Single substitutions in a minibinder against a thioredoxin domain-containing protein

The target was a thioredoxin domain-containing protein from Enterobacterales, and the sequence used may represent one domain of it. The modelled binding site spanned several helices and loops, combining an exposed tryptophan and other nonpolar residues with acidic and basic side chains.

Target sequence: MQDFNVLLEAASDYNEFVGSGAEEDRNALRHFEGLANEALPDDVISKLSQLPGSYSILVAAEMWCPDCHKNLPVIHAIAASAPAIRLGIITRDKAEAVFKAHFGVDKVKIPFAVVLDENATPLGQFIERPENATGKNGEVSERYKNGELLVDTAREVTSIFPGK

Starting minibinder, 70 residues: QDYFYYYLRELRRLYERLERAGRRGRDRELRRAYEELFARFERDFGREGDEREYRRLRDRFLYYYYYYLN

Predicted structure:
């Protein structure tokens, strides 16, 4: 088993990670933070308030990545809404070997968020974009680029946790 | 030098093309545009650039090139 505990221990918190970015990347992320803070639907909040146990979300991310600018603030908002959830962020190069081996992927597309239980056992993952962000040929929609699908990210990440 | 902002802007332009192209958008012109921009970046930045700024741009170039165009 790849050791997700080692990666969790090496992970940055959200503010450390964001602060490491270039100014333009931080500004882009802050725009989506504003949208993300208003994007958690009542059913998502309700489920997060009722989680059975403690969890971590470990995210492979980079501040230069536009998909991270959109989705990481949503993941942060999820963790911030539930004391049972801790968020850790690690760079793609540090995550690559463990994530490739465990998930059987050729490429660690970011943000790559793994939900872990209290024993650091993976429960599921969210990779790159919500499913409805792209068309059938993978072209990225204007709605996604404008931050109009942050609720979909919130629902996909929340669906990984146990419960309704 | 202002190479960081120049190449950041150029990368954003190419990334917007990549987003429109989708998974099957591995056209030779887009791939070549990335390769040419990267070659210029290496010449302009690799000699004297700030190491962190260099790596931020380089990692961004290589990620999109190898994950989406190669």
């Amino acid at each position: 088993m790849q050791d997700f505990n080692v990666l969790l221990e090496a992970a940055s918190d959200y503010n450390e990670f964001v602060g490491s970015g270039a100014e333009e990347d931080r500004n882009a992320l802050r725009h989506f933070e504003g949208l993300a803070n208003e994007a958690l639907p009542d059913d998502v909040i309700s489920k997060l308030s009722q989680l059975p146990g403690s969890y971590s979300i470990l995210v492979a991310a980079e501040m230069w990545c536009p998909d991270c600018h959109k989705n990481l603030p949503v993941i942060h908002a999820i963790a911030a809404s539930a004391p049972a959830i801790r968020l850790g962020i690690i760079t793609r190069d540090k995550a690559e070997a463990v994530f490739k081996a465990h998930f059987g992927v050729d490429k660690v597309k970011i943000p790559f968020a793994v939900v872990l239980d209290e024993n650091a056992t993976p429960l599921g993952q969210f990779i790159e974009r919500p499913e409805n962000a792209t068309g059938k040929n993978g072209e990225v929609s204007e709605r996604y680029k404008n931050g109009e699908l942050l609720v979909d990210t919130a629902r996909e990440v929340t669906s990984i946790f146990p419960g309704k | 030098q202002d190479y960081f902002y120049y190449y950041l802007r150029e990368l954003r332009r190419l990334y917007e093309r990549l987003e429109r192209a989708g998974r099957r958008g591995r056209d030779r012109e887009l791939r070549r545009a990335y390769e040419e921009l990267f070659a210029r970046f290496e010449r302009d930045f690799g000699r004297e650039g700030d190491e962190r700024e260099y790596r931020r741009l380089r990692d961004r170039f290589l990620y999109y090139y190898y994950y989406y165009l190669n």

Nothing was measured: the structures were computed, and every binding outcome was inferred from them.

In the starting model, binder helix 1 ran past target A22, E24, P66 and V140, and the loop after it reached target N137. Binder helix 3 lay across target W64 and the target loop from K107 to I110. Each design carried one binder substitution and was compared with the baseline, meaning the best design up to that point.

Y67R made the starting design a much poorer predicted binder. In helix 3, Y67 had rested against target K107, V108 and K109, with hydrogen bonds to R92, K107 and the V108 backbone. The variant could not be placed reliably on the target. The starting interface may have depended on the tyrosine's contacts too heavily to give them up.

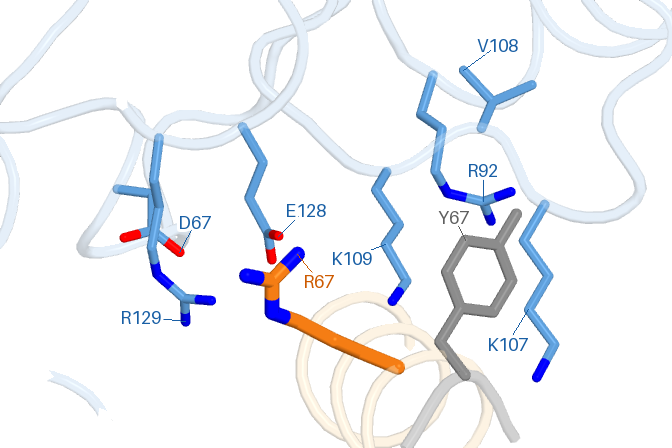
Y67R laid onto the earlier pose, with the old side chain in gray, the new one in orange, and target residues including R92, K107 and K109 in blue. In every panel, a dashed line is a polar contact in that particular model; the text follows the consensus of the predictions, so the two can differ.

With Y63D, predicted affinity was far lower. This helix 3 tyrosine had sat among target W64, R92, K109 and I110 and hydrogen-bonded to the I110 backbone. No dependable complex was obtained with aspartate, which was probably too short to fill that space and costly to shield from water.

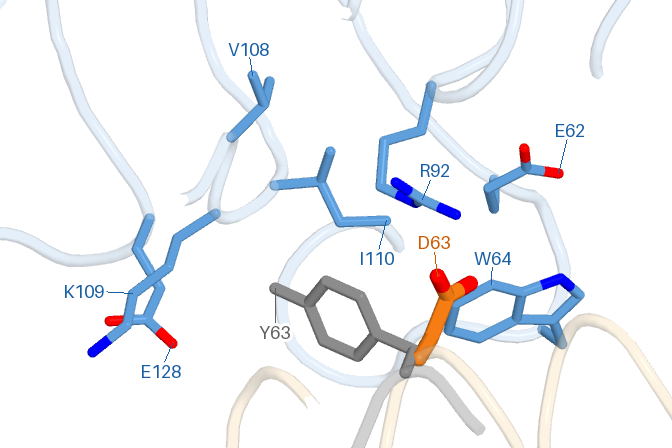
Y63D laid onto the earlier pose, among target W64, R92, K109 and I110.

The predicted effect of R12D was strongly negative. From helix 1, R12 had lain against target E24 and formed a salt bridge with it. The variant's position was uncertain, but placing a carboxylate opposite that glutamate would be expected to turn attraction into repulsion.

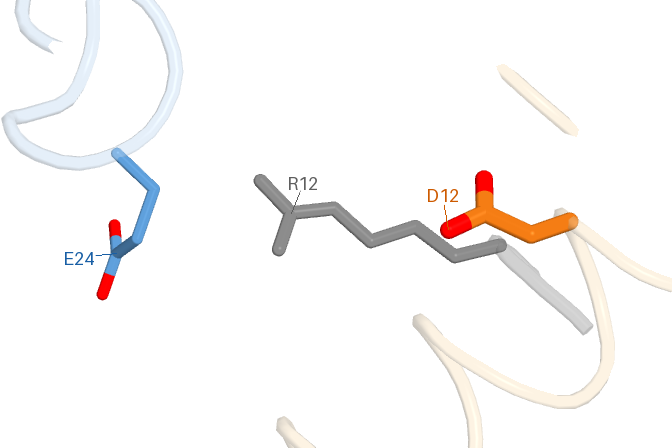
R12D beside target E24.

Y67K gave much lower predicted affinity, and no convincing bound arrangement emerged. Like arginine, lysine removed the ring that had covered target K107 to K109 and the hydrogen bond to target R92. A flexible cation apparently could not replace these contacts in the starting design.

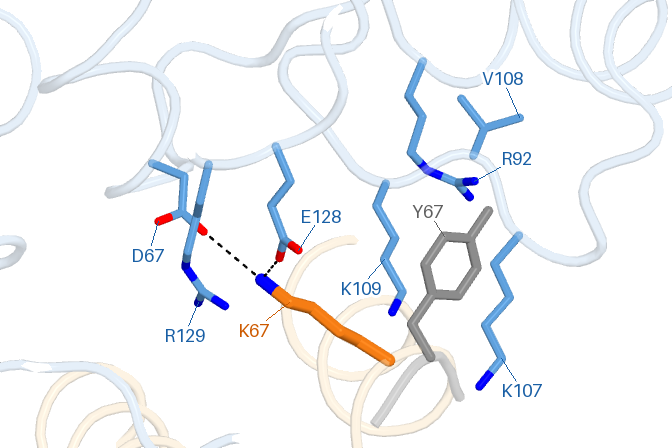
Y67K with target R92, K107, V108 and K109.

The Y64W design was a far poorer predicted binder. Binder Y64, in helix 3, had leaned on target W64. The substitution preserved aromatic character, yet left the binding mode unresolved. The larger indole may not have fitted, although the original contact did not by itself explain so large a loss.

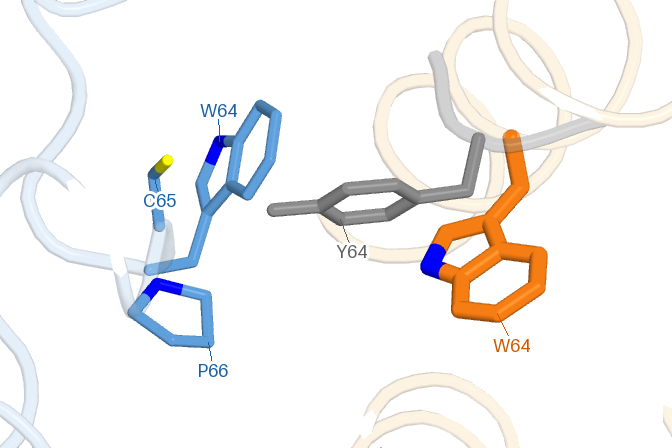
Binder substitution Y64W next to target W64, C65 and P66.

R24L had a large negative predicted effect. R24, in the loop after helix 1, had touched target N137 without forming a salt bridge or hydrogen bond. Leucine may have been ill suited to this polar setting, but the variant gave no trustworthy complex and the cause remained unclear.

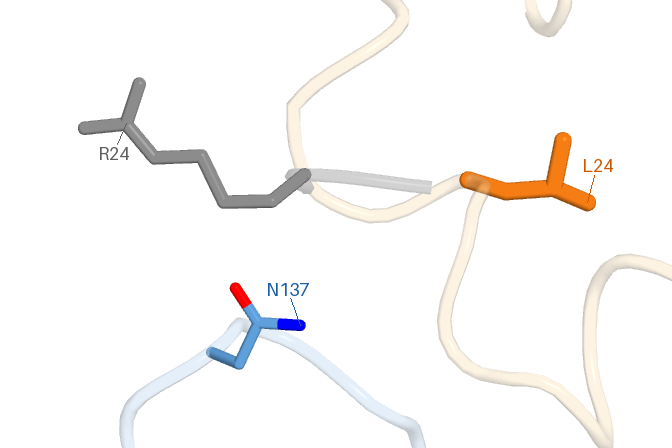
R24L laid onto the earlier pose, beside target N137.

With R56Y, predicted affinity was higher. The helix 3 arginine had contacted target A22 and hydrogen-bonded to the S20 backbone. Tyrosine instead settled against target G21, A22, M63 and W64, forming hydrogen bonds to D25 and to the backbones of A22 and W64. A rigid ring with a polar tip appeared to suit this junction between two target segments.

Elsewhere, binder E19 exchanged its backbone hydrogen bond with target V140 for a salt bridge with target R129, and binder Y15 lost its hydrogen bonds to target D67 and R129. The R56Y design became the baseline.

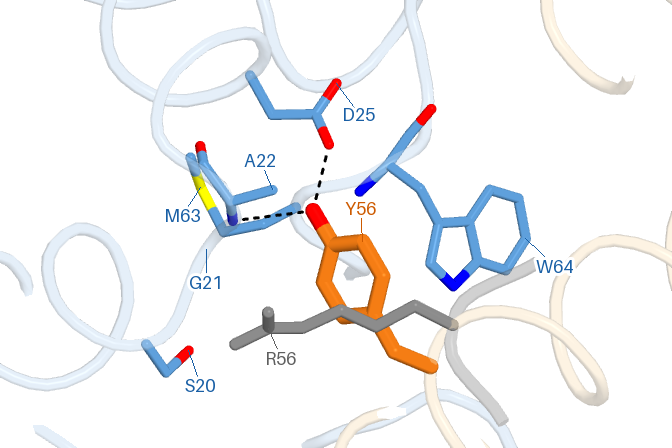
R56Y among target G21, A22, D25, M63 and W64.

Adding D59Y produced a much poorer predicted binder. In helix 3, D59 had lain against target W64, close to the like charge of target E62. Tyrosine might have been expected to relieve that repulsion, but the binder no longer had a well-defined position. Crowding beside the target tryptophan was one possible cause.

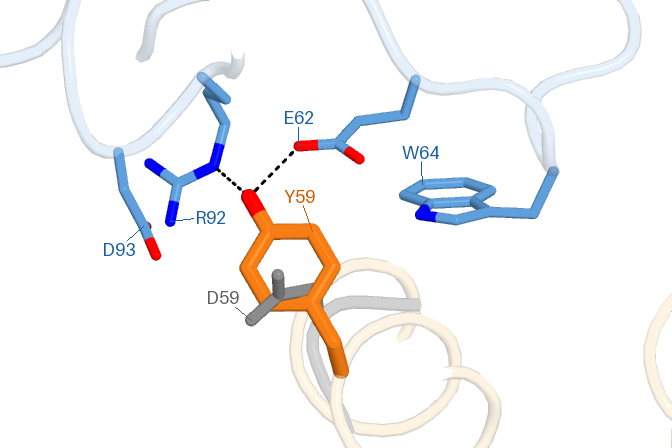
D59Y with target E62, W64, R92 and D93.

The predicted effect of R23D was positive. In the baseline, binder loop residue R23 had formed a salt bridge with target E128 while sitting near the positive charges of target K109 and R129. Aspartate instead lay against target N137, joined to it by a hydrogen bond between backbones.

Helix 1 also changed its contacts. Binder R9 gained a salt bridge with target E24, binder Y15 recovered its hydrogen bond to target R129, and binder E19 gave up target R129 and regained its backbone bond with target V140. Removing a cation from a basic neighborhood may have let both loop and helix seat better. R56Y+R23D became the baseline.

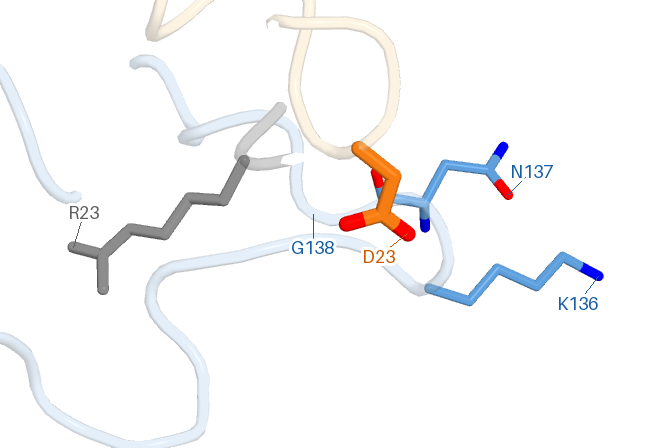
R23D near target K136, N137 and G138, with the old binder laid onto the new pose.

Predicted affinity was far lower after Y56N. Asparagine only grazed target W64, giving up the tyrosine's packing and hydrogen bonds around target A22, D25 and M63. Binder F4 also lost contact with target A22, and binder R9 lost its salt bridge with target E24. A small polar group seemed unable to span this site.

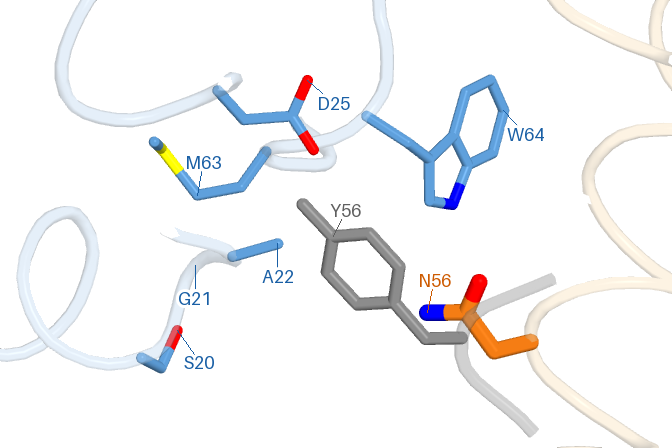
Y56N among target G21, A22, D25, M63 and W64.

Y67R, now made on the R56Y+R23D baseline, left predicted affinity about the same. Arginine abandoned the tyrosine's contacts with target R92, K107 and V108 and formed a salt bridge with target E128, despite the nearby charges of K109 and R129. Binder Y66 took up contacts with target R92, K107 and the V108 backbone, while binder Y56 and Y63 lost some of theirs. Compensation by Y66, within a better anchored interface, may explain why a substitution so damaging to the starting design was tolerated here.

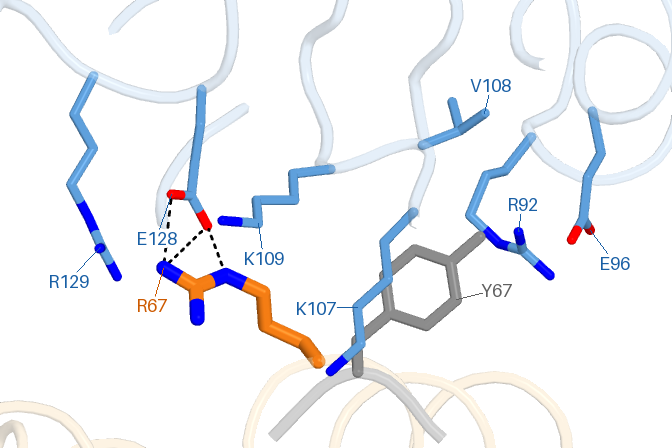
Y67R with target R92, K107, K109, E128 and R129.

Y56I yielded a far poorer predicted binder, with no reliable placement on the target. Isoleucine was hydrophobic but lacked both the flat ring that had fitted against target A22 and W64 and a hydroxyl to offer target D25. Together with Y56N, this suggested that the position needed reach, packing surface and hydrogen bonding in the same side chain.

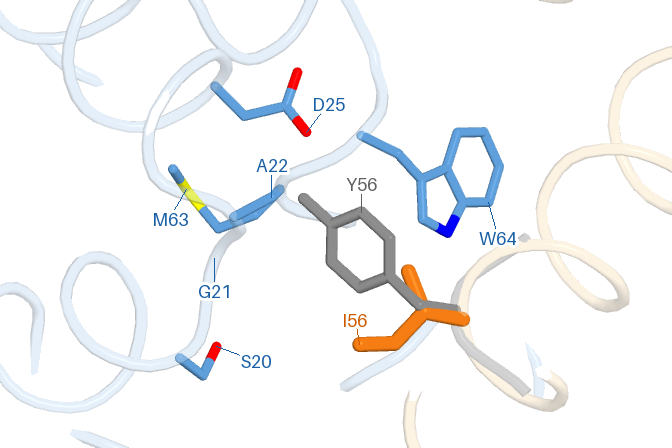
Y56I laid onto the earlier pose, near target A22, D25, M63 and W64.

The predicted effect of Y68K was roughly neutral. Near the end of helix 3, the tyrosine's hydrogen bond to target E128 became a salt bridge, but the lysine also approached target K109 and R129. Binder N70 gained a hydrogen bond to target K107, whereas binder Y56 and Y67 lost bonds to the target backbone. These gains and costs plausibly cancelled, and the substitution was not kept.

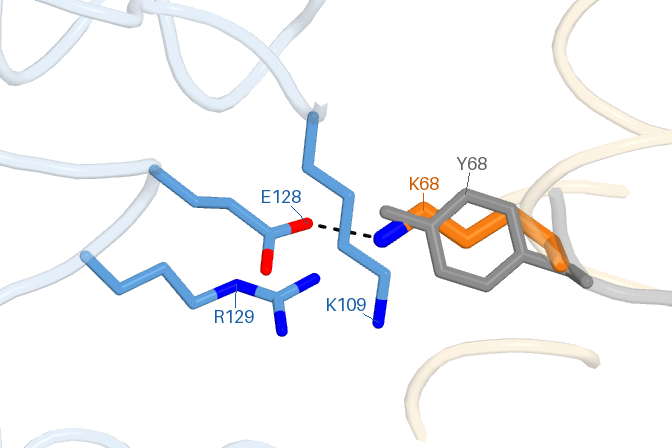
Y68K beside target K109, E128 and R129.

For E19W, predicted affinity was lower. The helix 1 glutamate had contacted target V140 and K145 and shared a backbone hydrogen bond with V140, though it lay near acidic target D67. Tryptophan rested on target Y144 and K145 and lost the link to V140. Polar contacts from binder R9, Y15 and Y56 also disappeared, suggesting that the bulky ring had shifted the binder.

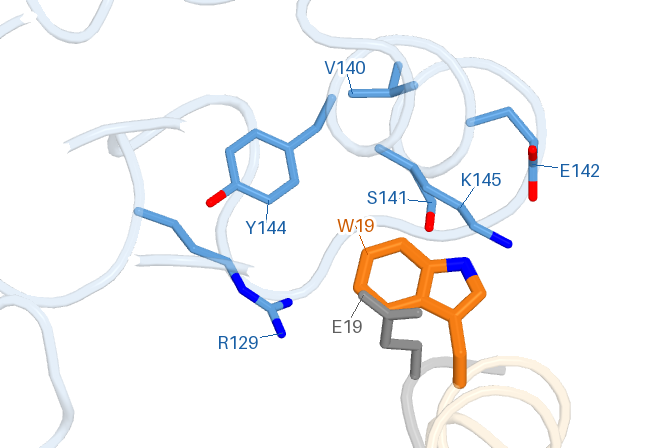
E19W with target R129, V140, Y144 and K145.

The Y15L design was about as good a predicted binder as the baseline, which was retained. Leucine preserved the contact between helix 1 and target P66 but could not make the tyrosine's hydrogen bonds to target D67 and R129. Those bonds therefore seemed to add little, perhaps because water could satisfy the same groups.

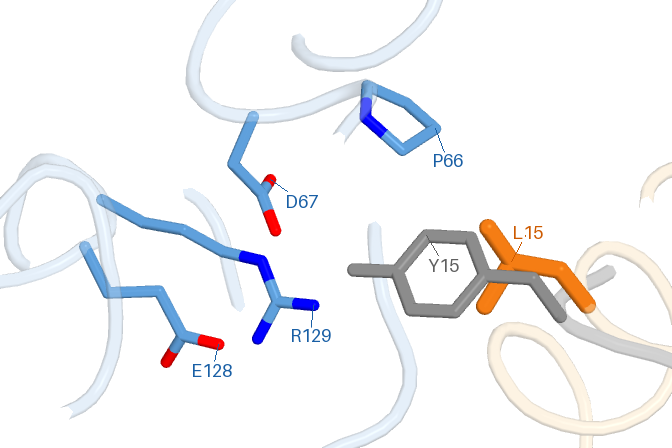
Y15L near target P66, D67 and R129.

R60L was strongly negative in its predicted effect. In the baseline, this helix 3 arginine had lain against target W64, and its initial salt bridge with target D25 was already absent. The leucine variant gave no credible complex. A shorter, branched side chain may have been unable to reproduce the contact that a long cation can make with an indole ring.

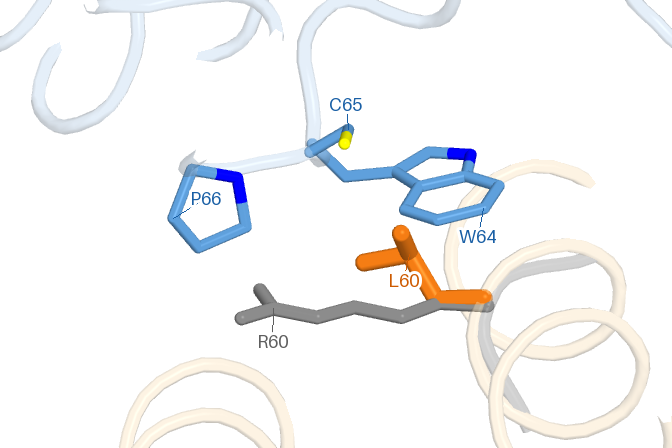
R60L laid onto the earlier pose, beside target W64, C65 and P66.

With Y67D, predicted affinity was essentially unchanged. Aspartate replaced the hydrogen bond to target R92 with a salt bridge and still touched target K107, but it lost target V108 and K109 and came near acidic target E96. Binder N70 gained a backbone hydrogen bond to target K107. The new polar contacts may have offset the lost ring, and the substitution was not carried forward.

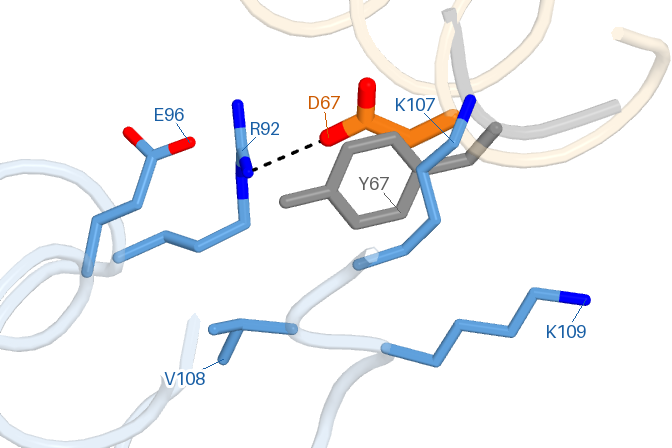
Y67D with target R92, E96, K107, V108 and K109.

The best design overall was R56Y+R23D, a much better predicted binder than the starting design, and its interface was modelled with confidence.

Final sequence: QDYFYYYLRELRRLYERLERAGDRGRDRELRRAYEELFARFERDFGREGDEREYRYLRDRFLYYYYYYLN

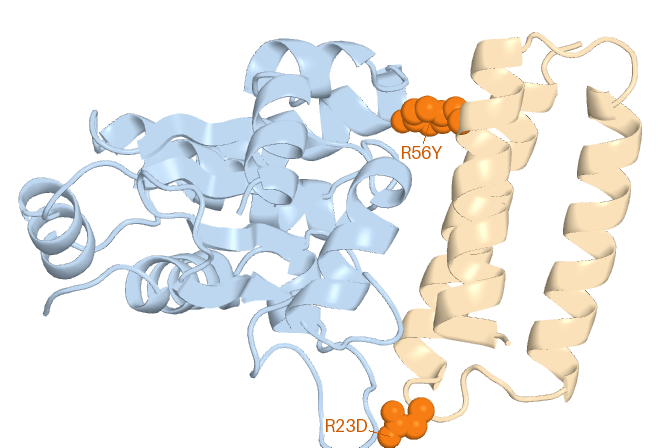
The final complex, with the target in pale blue, the binder in pale orange, and the R23D and R56Y side chains as orange spheres.

Taken together, the predictions favored a binder that fitted helix 3 closely around target W64. Tyrosine was the best residue tried at binder position 56, where it combined packing with hydrogen bonds to target D25 and the nearby backbone. Binder D59, R60, Y63 and Y64 were each strongly preferred to the one alternative tested. Away from that helix, the predictions favored a positive charge at binder position 12 opposite target E24, glutamate over tryptophan at 19, and aspartate at 23 followed by arginine at 24 in the loop near target N137.

Binder position 15 accepted leucine against target P66, and position 68 accepted lysine against target E128. Position 67 accepted either charge once R56Y+R23D was present, although cations there had been very unfavorable in the starting design. For predicted affinity, the binder changes to avoid were added bulk at 19, 59 or 64, aspartate at 12 or 63, leucine in place of arginine at 24 or 60, and smaller nonaromatic side chains at 56.